Reading a nanobody interface by substitution

The starting design is a nanobody of 118 residues, set against an ANTAR domain-containing protein from an unclassified Mycobacterium. Every structure and every effect on binding described here is predicted by computer, and none is measured.

Target sequence: MDGDARMLDRAEGVLIALRRCTIEAAFGEIVAASKRHRIPTLRIASALVALVQGAPPDDDATAAARYEWGTLLESLPVSSERVTPS

Starting design: QVKLEESGGGLVQAGGSLRLSCAASGSTSSILFIGWFRQAPGKEREFVADINLKYDYTYYADSVKGRFTIYRDNYKNTVYLQMNSLKPEDTAVYYCNADDIYSTDDYWGQGTQVTVSS

Predicted starting complex, target first:
């Protein structure tokens, strides 16, 4: 098993926590985002996880994840997410 | 790379049954969905059914719900579409389709013809 499968699991966990949805709904949402933006599922999942951690790269997958989940993430407490580039 | 091979198509009378098979080979451990689309002459390709290989949940188009069943073999990378109570409207080329975590585009089989005579 490789770390790529774990990244999808992490992204699902993020969405379950944020939306209080089922794992099937979280999985489907990530796949739908992948298809909407024509970006591989792994890259969309990785971008969501990076956004939650506050250190995303500047790429197309990050832009897509901001489009999909940016507003949702803004509702989180700032103290847990304050990561700024130095 | 993933390769998809369909089989099981043919000619059948209305009310009859067929089972389609889709065998996946190659780098199959990263596949998320395997499913079926169909395209009748002069029409757009339409979704039929798929199965999620991570959680085993299934989804069906309304036009086939209750008549078609999708399932997989636990020991093979093979997904089956059992088609019962077939109607002339089900006549189409049926394509196996898969999505994985790495690719931008889906994988497609070559298609198998299903013809339902009245």
């Amino acid at each position: 098993m490789d770390g790529d499968a774990r990244m999808l699991d992490r992204a699902e966990g993020v969405l379950i926590a944020l939306r209080r949805c089922t794992i099937e709904a979280a999985f489907g949402e990530i796949v739908a985002a992948s298809k909407r933006h024509r970006i591989p599922t792994l890259r969309i999942a990785s971008a969501l996880v990076a956004l939650v951690q506050g250190a995303p790269p500047d790429d197309d997958a990050t832009a897509a994840a901001r489009y999909e989940w940016g507003t949702l993430l803004e509702s989180l407490p700032v103290s847990s997410e304050r990561v700024t580039p130095s | 790379q993933v390769k998809l091979e369909e089989s099981g198509g043919g000619l059948v009378q209305a009310g009859g049954s067929l089972r389609l098979s889709c065998a996946a080979s190659g780098s199959t451990s990263s596949i998320l969905f395997i499913g079926w689309f169909r395209q009748a002459p002069g029409k757009e390709r339409e979704f039929v059914a798929d199965i999620n290989l991570k959680y085993d949940y299934t989804y069906y188009a309304d036009s086939v719900k209750g008549r078609f069943t999708i399932y997989r073999d636990n020991y093979k990378n093979t997904v089956y579409l059992q088609m019962n109570s077939l109607k002339p409207e089900d006549t189409a080329v049926y394509y196996c389709n898969a999505d994985d975590i790495y690719s931008t585009d889906d994988y497609w089989g070559q298609g198998t013809q299903v013809t339902v005579s009245s």

Numbering is sequential along each chain, not by an antibody scheme. Target residues are labelled as such, and all others belong to the binder.

The nanobody sits on a largely helical surface. In CDR1, L32 rests on target F27 and T41, and F33 on target F27 and V31. In CDR2, N52, K54 and Y55 also touch target F27. K54 forms salt bridges with target D9 and E12, Y55 hydrogen-bonds to target E12, and Y57 lies against target E24. In CDR3, D99 and D106 pair with target K35, I101 makes a backbone hydrogen bond to target L42, Y102 meets target D4 and L42, and T104 touches target R38.

Each trial is compared with the working design, the best one so far.

Trial 1. What do D99Q and T104V do in CDR3? Prediction: the variant outperforms the start in silico. Position 99 trades its salt bridge with target K35 for a hydrogen bond. T104 touched only target R38, whereas valine also reaches target I39 and P40. Replacing a hydroxyl with a methyl plausibly suits this greasy stretch of loop, though neither substitution is tested alone. Both enter the working design.

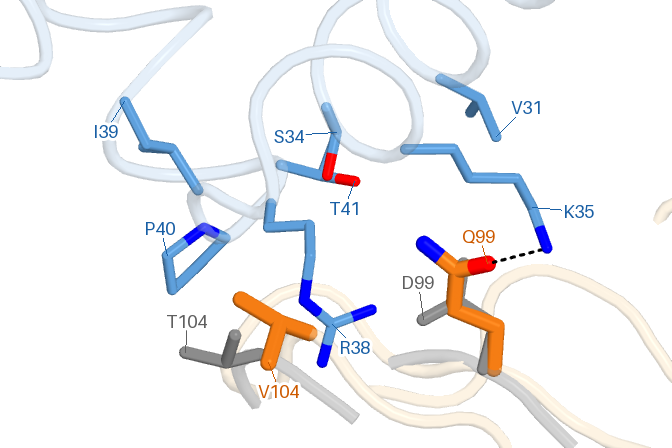
D99Q and T104V near target K35, R38, I39 and P40, with old side chains gray, new ones orange and target residues blue. These views use one predicted model apiece and draw its polar contacts as dashes; only those that persist from model to model count as bonds in the text.

Trial 2. How does the design respond to I34V in CDR1 and Y57T in CDR2? Prediction: the modelled interaction is about the same. Position 34 has no lasting target contact with either side chain. T57 still lies against target E24 and adds a hydrogen bond to it, and Y55 now touches that glutamate too. The additions bring no evident advantage, and neither substitution is kept.

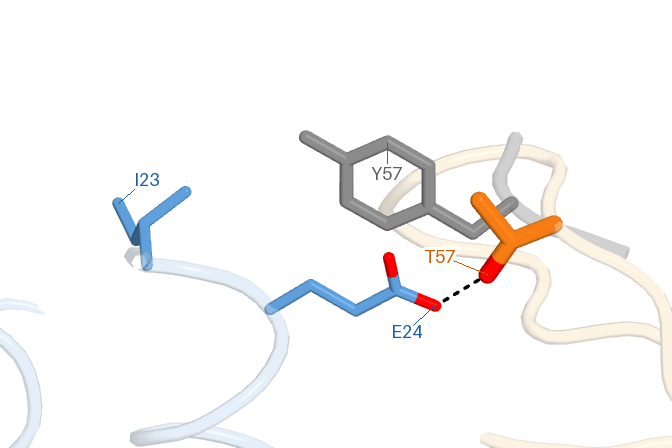
Y57T beside target I23 and E24.

Trial 3. What follows from D105K and D106N in CDR3? Prediction: the variant comes out far behind, with no reliable placement on the target. In the working design, D105 pairs with target R38 and D106 with target K35. Lysine reverses one charge and asparagine removes the other, which probably spoils the match to this basic patch. Both aspartates stay.

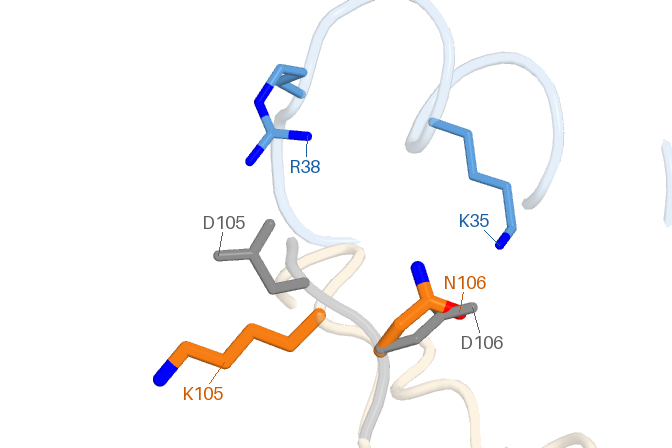
D105K and D106N laid onto the earlier design's pose, by target K35 and R38.

Trial 4. And Y55I in CDR2, together with D106E? Prediction: the result is far inferior by the score, and its binding mode is uncertain. Y55 hydrogen-bonds to target E12 and spreads over target I23 and F27, but isoleucine has neither the hydroxyl nor the broad ring. Glutamate keeps the charge that D106 offers target K35, on a longer arm. Either change could be responsible, and both are dropped.

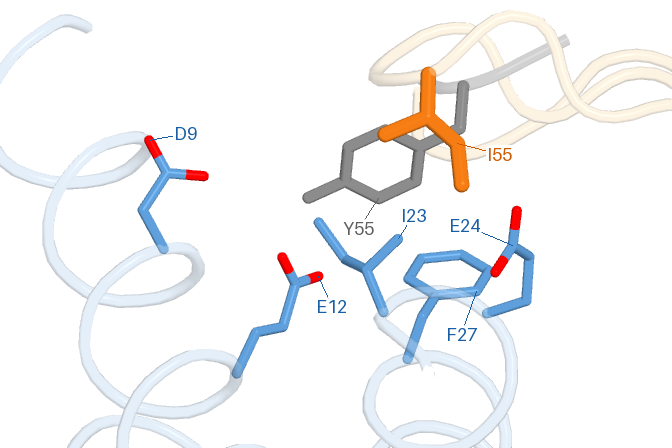
Y55I among target E12, I23 and F27.

Trial 5. Where do L32Y in CDR1 and K54A in CDR2 leave the design? Prediction: far behind, without a dependable model of the complex. L32 fits against target F27 and T41, where tyrosine may be too bulky. Alanine cannot make the salt bridges that K54 forms with target D9 and E12. The two costs cannot be separated, and the working design stands.

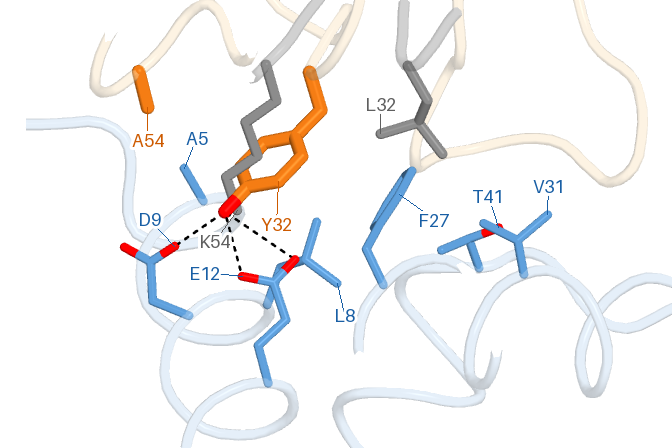
L32Y and K54A with target D9, E12, F27 and T41.

Trial 6. What happens when CDR2 takes N52T and Y57T? Prediction: the variant is roughly level by the score. T52 touches target F27 as asparagine did, while T57 only grazes target E24. Elsewhere, Y55 gains contact with target E24 and F33 with target K35. The ring at 57 looks dispensable, but the pair is not adopted.

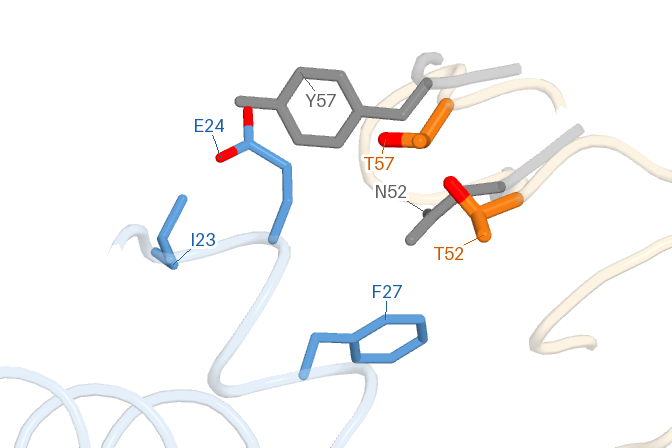
N52T and Y57T near target E24 and F27.

Trial 7. How do F33T in CDR1 and I101R in CDR3 fare? Prediction: they underperform badly in silico, and no convincing complex emerges. F33 had rested on target V31. I101 had lain against target L42, its backbone hydrogen-bonded to target T41 and L42. Arginine could in principle keep backbone bonds, but it brings a long, charged side chain to a nonpolar spot, while threonine offers less greasy surface at 33. Neither is retained.

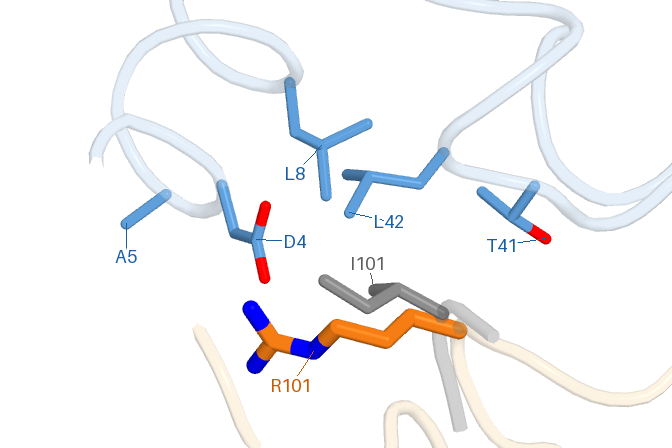
I101R near target L8, T41 and L42.

Trial 8. What of L53I in CDR2 with Q99E in CDR3? Prediction: the modelled interaction gets weaker. Position 53 makes no persistent target contact before or after. E99 turns the glutamine's hydrogen bond with target K35 into a salt bridge, so the contacts alone do not explain the decline. Perhaps a second acid adds little where D106 already pairs with that lysine, and is costly to strip of water. The pair is set aside.

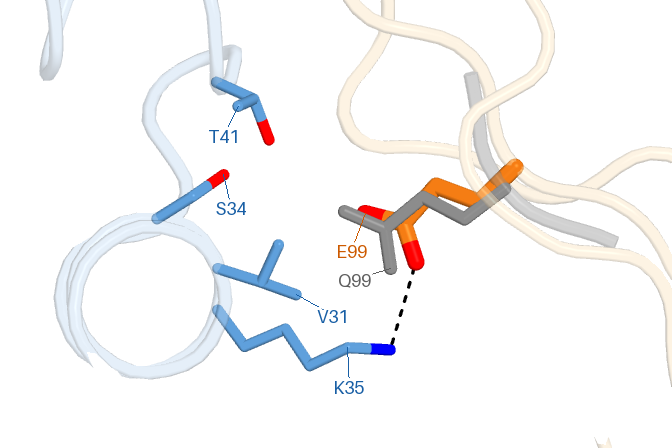
Q99E beside target V31 and K35.

Trial 9. What comes of N52V and D56G in CDR2? Prediction: this variant is superior by the score. V52 meets target F27 as asparagine did, but with a wholly nonpolar side chain, which may suit the aromatic ring better. Position 56 has no regular target contact either way, though glycine could ease the loop's turn and removes an acid from a loop facing acidic residues. I101 also gains contact with target D4. The credit cannot be divided, and both join the working design.

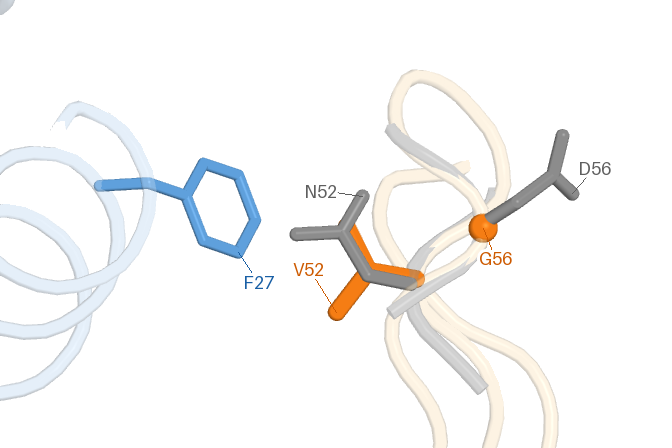
N52V and D56G, with target F27.

Trial 10. What is the effect of Y57H in CDR2 and Y102S in CDR3? Prediction: the modelled interaction gets much weaker. H57 stays against target E24 and adds a hydrogen bond. Y102 had covered target M1, D4 and L42 and hydrogen-bonded to target D4, whereas serine merely brushes target D4, P40 and L42. I101 picks up target L8 and T41, but Q99 loses its hydrogen bond to target K35. The missing ring at 102 is the likelier cause, and both tyrosines stay.

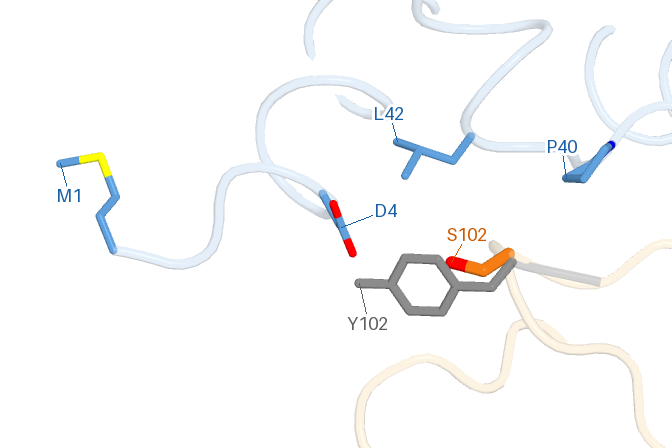
Y102S with target M1, D4, P40 and L42.

Trial 11. Suppose CDR1 takes F33I and I34V? Prediction: the variant comes out ahead. F33 by now only skims target V31 and K35, whereas I33 settles on target F27. Position 34 still has no steady partner. L32 and I101 both gain target L8, and Q99 rests on target K35, although I101 leaves target D4. The smaller, still hydrophobic residue at 33 may let its neighbors seat more closely, but a share for V34 cannot be excluded. Both are carried forward.

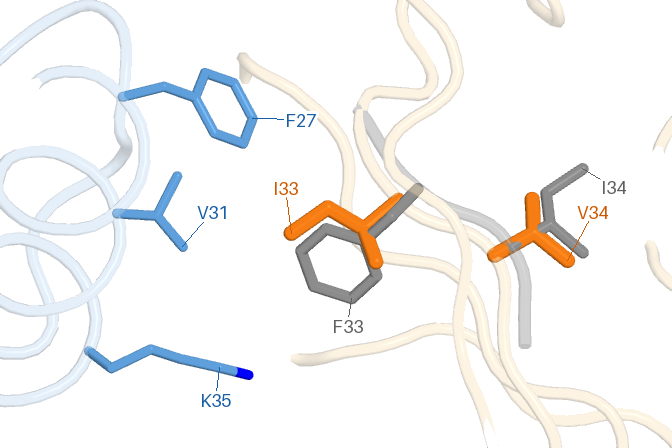
F33I and I34V, with target F27, V31 and K35.

Trial 12. What do Y59R in CDR2 and S103I in CDR3 bring? Prediction: essentially no change. Y59 had hydrogen-bonded to target E24, and arginine, despite its opposite charge to that glutamate, finds no lasting partner. Position 103 hardly reaches target P40 as either serine or isoleucine, while Y57 gains contact with target I23. Both substituted positions appear peripheral, and the working design is unchanged.

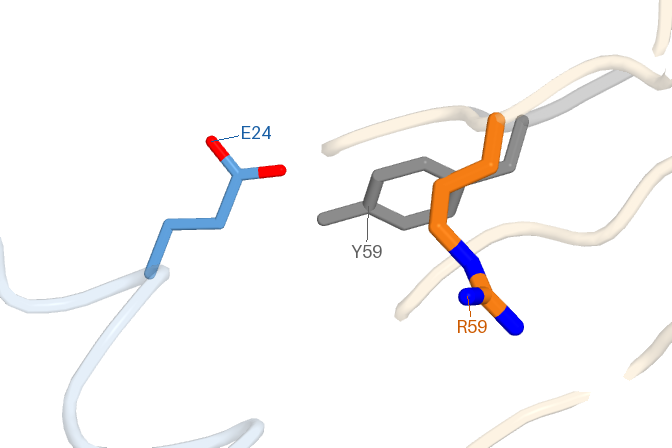
Y59R near target E24.

Trial 13. How do L53I and Y57T behave as a pair in CDR2? Prediction: they perform about as well as the working design. I53 has no steady target contact, and T57 keeps only a glancing one with target E24. Y55 gains contact with that glutamate as Y59 loses its hydrogen bond to it. Neither is kept, but L53I seems tolerable here, which points toward Q99E as the cost in trial 8.

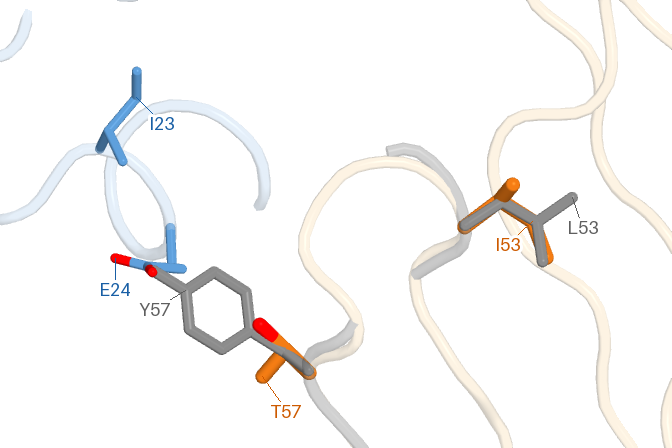
Y57T and L53I, with target I23 and E24.

Trial 14. What about L32F in CDR1 with Y55E in CDR2? Prediction: the variant is markedly inferior by the score. F32 keeps the leucine's contacts with target L8, F27 and T41. E55 gives up the tyrosine's hold on target E12, I23 and F27 and puts a negative charge near target D9. K54 also loses its salt bridges to target D9 and E12, and Y59 touches target E24 without its hydrogen bond. Charge repulsion at 55 is the more plausible culprit, and both substitutions are discarded.

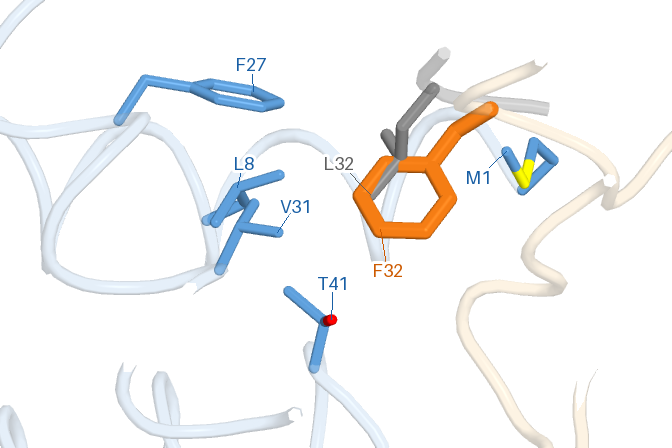
L32F among target L8, F27 and T41.

Trial 15. Where does L32N in CDR1 lead, along with Y59F in CDR2? Prediction: the design falls far behind and cannot be placed with confidence. Asparagine puts a polar amide where leucine nestled against target L8, F27 and T41. Phenylalanine lacks the hydroxyl that Y59 offers target E24, but that bond was lost at no apparent cost in trials 12 and 13. Suspicion therefore falls on L32N, and neither is adopted.

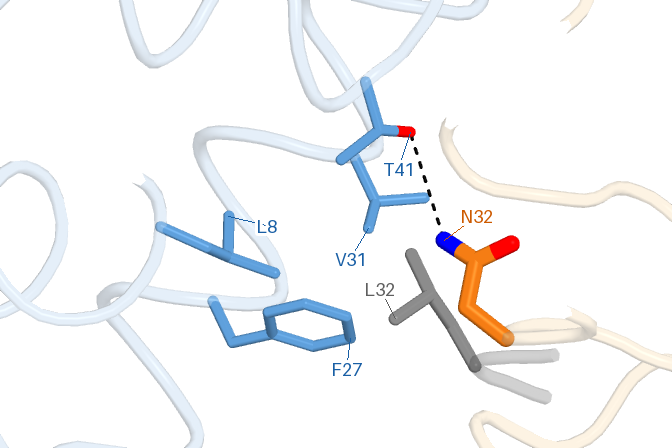
L32N with target L8, F27 and T41.

Trial 16. What results from Y55E in CDR2 combined with D105Y in CDR3? Prediction: it underperforms by a wide margin in silico, with no trustworthy binding mode. Glutamate again replaces the ring lying on target E12, I23 and F27, and tyrosine cannot supply the salt bridge from D105 to target R38. Since Y55E has already appeared in a large loss, this says little about 105 alone. The working design stands.

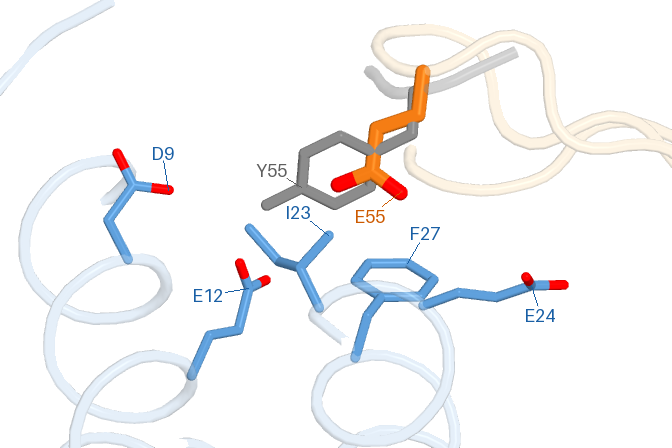
Y55E laid onto the earlier design's pose, near target D9, E12, I23 and F27.

Trial 17. How does CDR3 respond to I101D and D106E? Prediction: the modelled interaction becomes far weaker, and its geometry is unresolved. I101 lies against target L8, T41 and L42, so aspartate would probably bury a charge in largely nonpolar surroundings. D106E again lengthens the acid that pairs with target K35, and its share remains unknown. Neither is taken up.

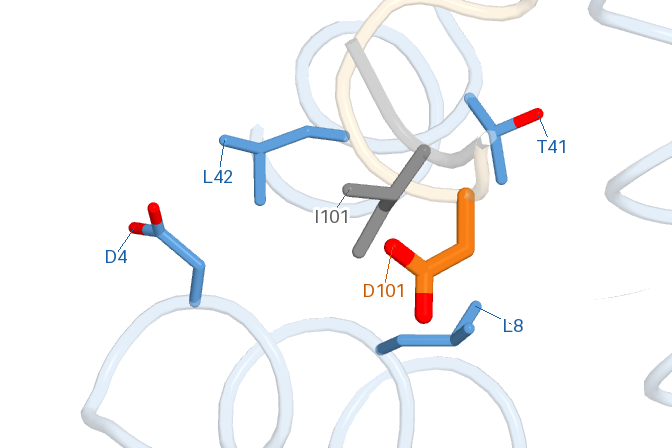
I101D laid onto the earlier design's pose, by target L8, T41 and L42.

Trial 18. And I101H with D106L at the same positions? Prediction: the variant comes out well behind, by a large margin. H101 keeps its contact and backbone bond with target L42 but lets go of target L8 and T41. L106 has no stable partner in place of the salt bridge to target K35. The losses spread, as L32 leaves target L8, K54 its bridge to target E12, and Q99 its packing on target K35. This suggests a looser fit overall, and both are dropped.

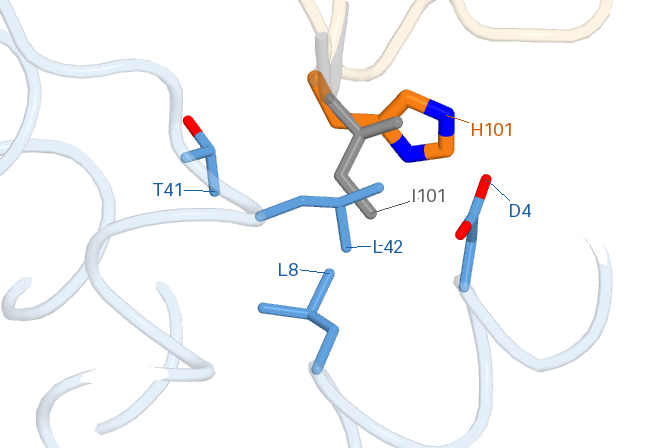
I101H near target L8, T41 and L42.

Trial 19. What do Y59H in CDR2 and Q99W in CDR3 do? Prediction: the two designs are about even by the score. H59 preserves the hydrogen bond to target E24. Q99 had rested on target K35, and tryptophan adds target V31 and a hydrogen bond to target T41. Y57 gains target I23, but D106 loses its salt bridge to target K35. Gains and losses may cancel, and the working design is retained.

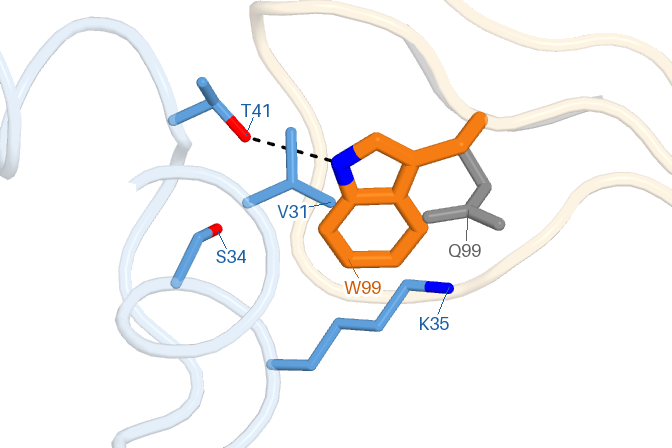
Q99W among target V31, K35 and T41.

The best design overall is the one from trial 11, carrying F33I, I34V, N52V, D56G, D99Q and T104V. It comes out far ahead of the start in the prediction, and its interface is modelled with confidence.

Final design: QVKLEESGGGLVQAGGSLRLSCAASGSTSSILIVGWFRQAPGKEREFVADIVLKYGYTYYADSVKGRFTIYRDNYKNTVYLQMNSLKPEDTAVYYCNAQDIYSVDDYWGQGTQVTVSS

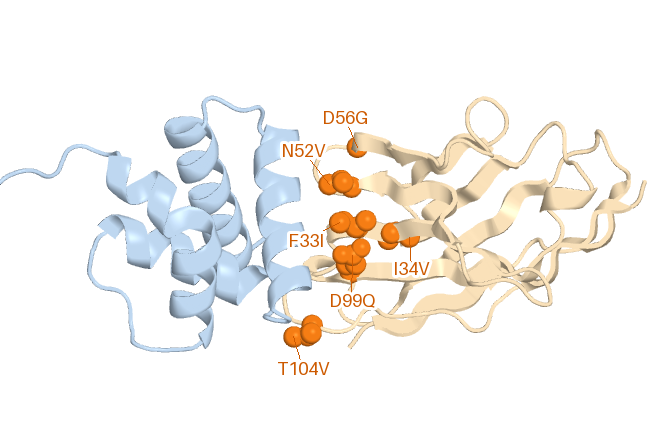
The whole final complex, target pale blue and binder pale orange, with side chains that differ from the start as orange spheres.

What does this target want from a binder? Because substitutions came in pairs, the preferences at single positions are inferences. The predictions favor a nonpolar center: L32, I33 and V52 around target F27, and I101 against target L8, T41 and L42, with its backbone bonded to the last two. V104 extends this packing along target R38, I39 and P40. They also favor tyrosines that both pack and hydrogen-bond, Y55 at target E12 and Y102 at target D4.

Around that center they favor complementary charge, with K54 facing target D9 and E12, D105 facing target R38, and D106 facing target K35, although that last bridge is lost without a net penalty in trial 19. At 99 they favor a neutral residue over an acid. Positions 57, 59 and 103 look tolerant, and extra hydrogen bonds to target E24 show no clear benefit. The things to avoid, on these predictions, are polar or charged residues at 32 and 101, an acid at 55, a small residue at 102, and removal of the charges at 54, 105 and 106.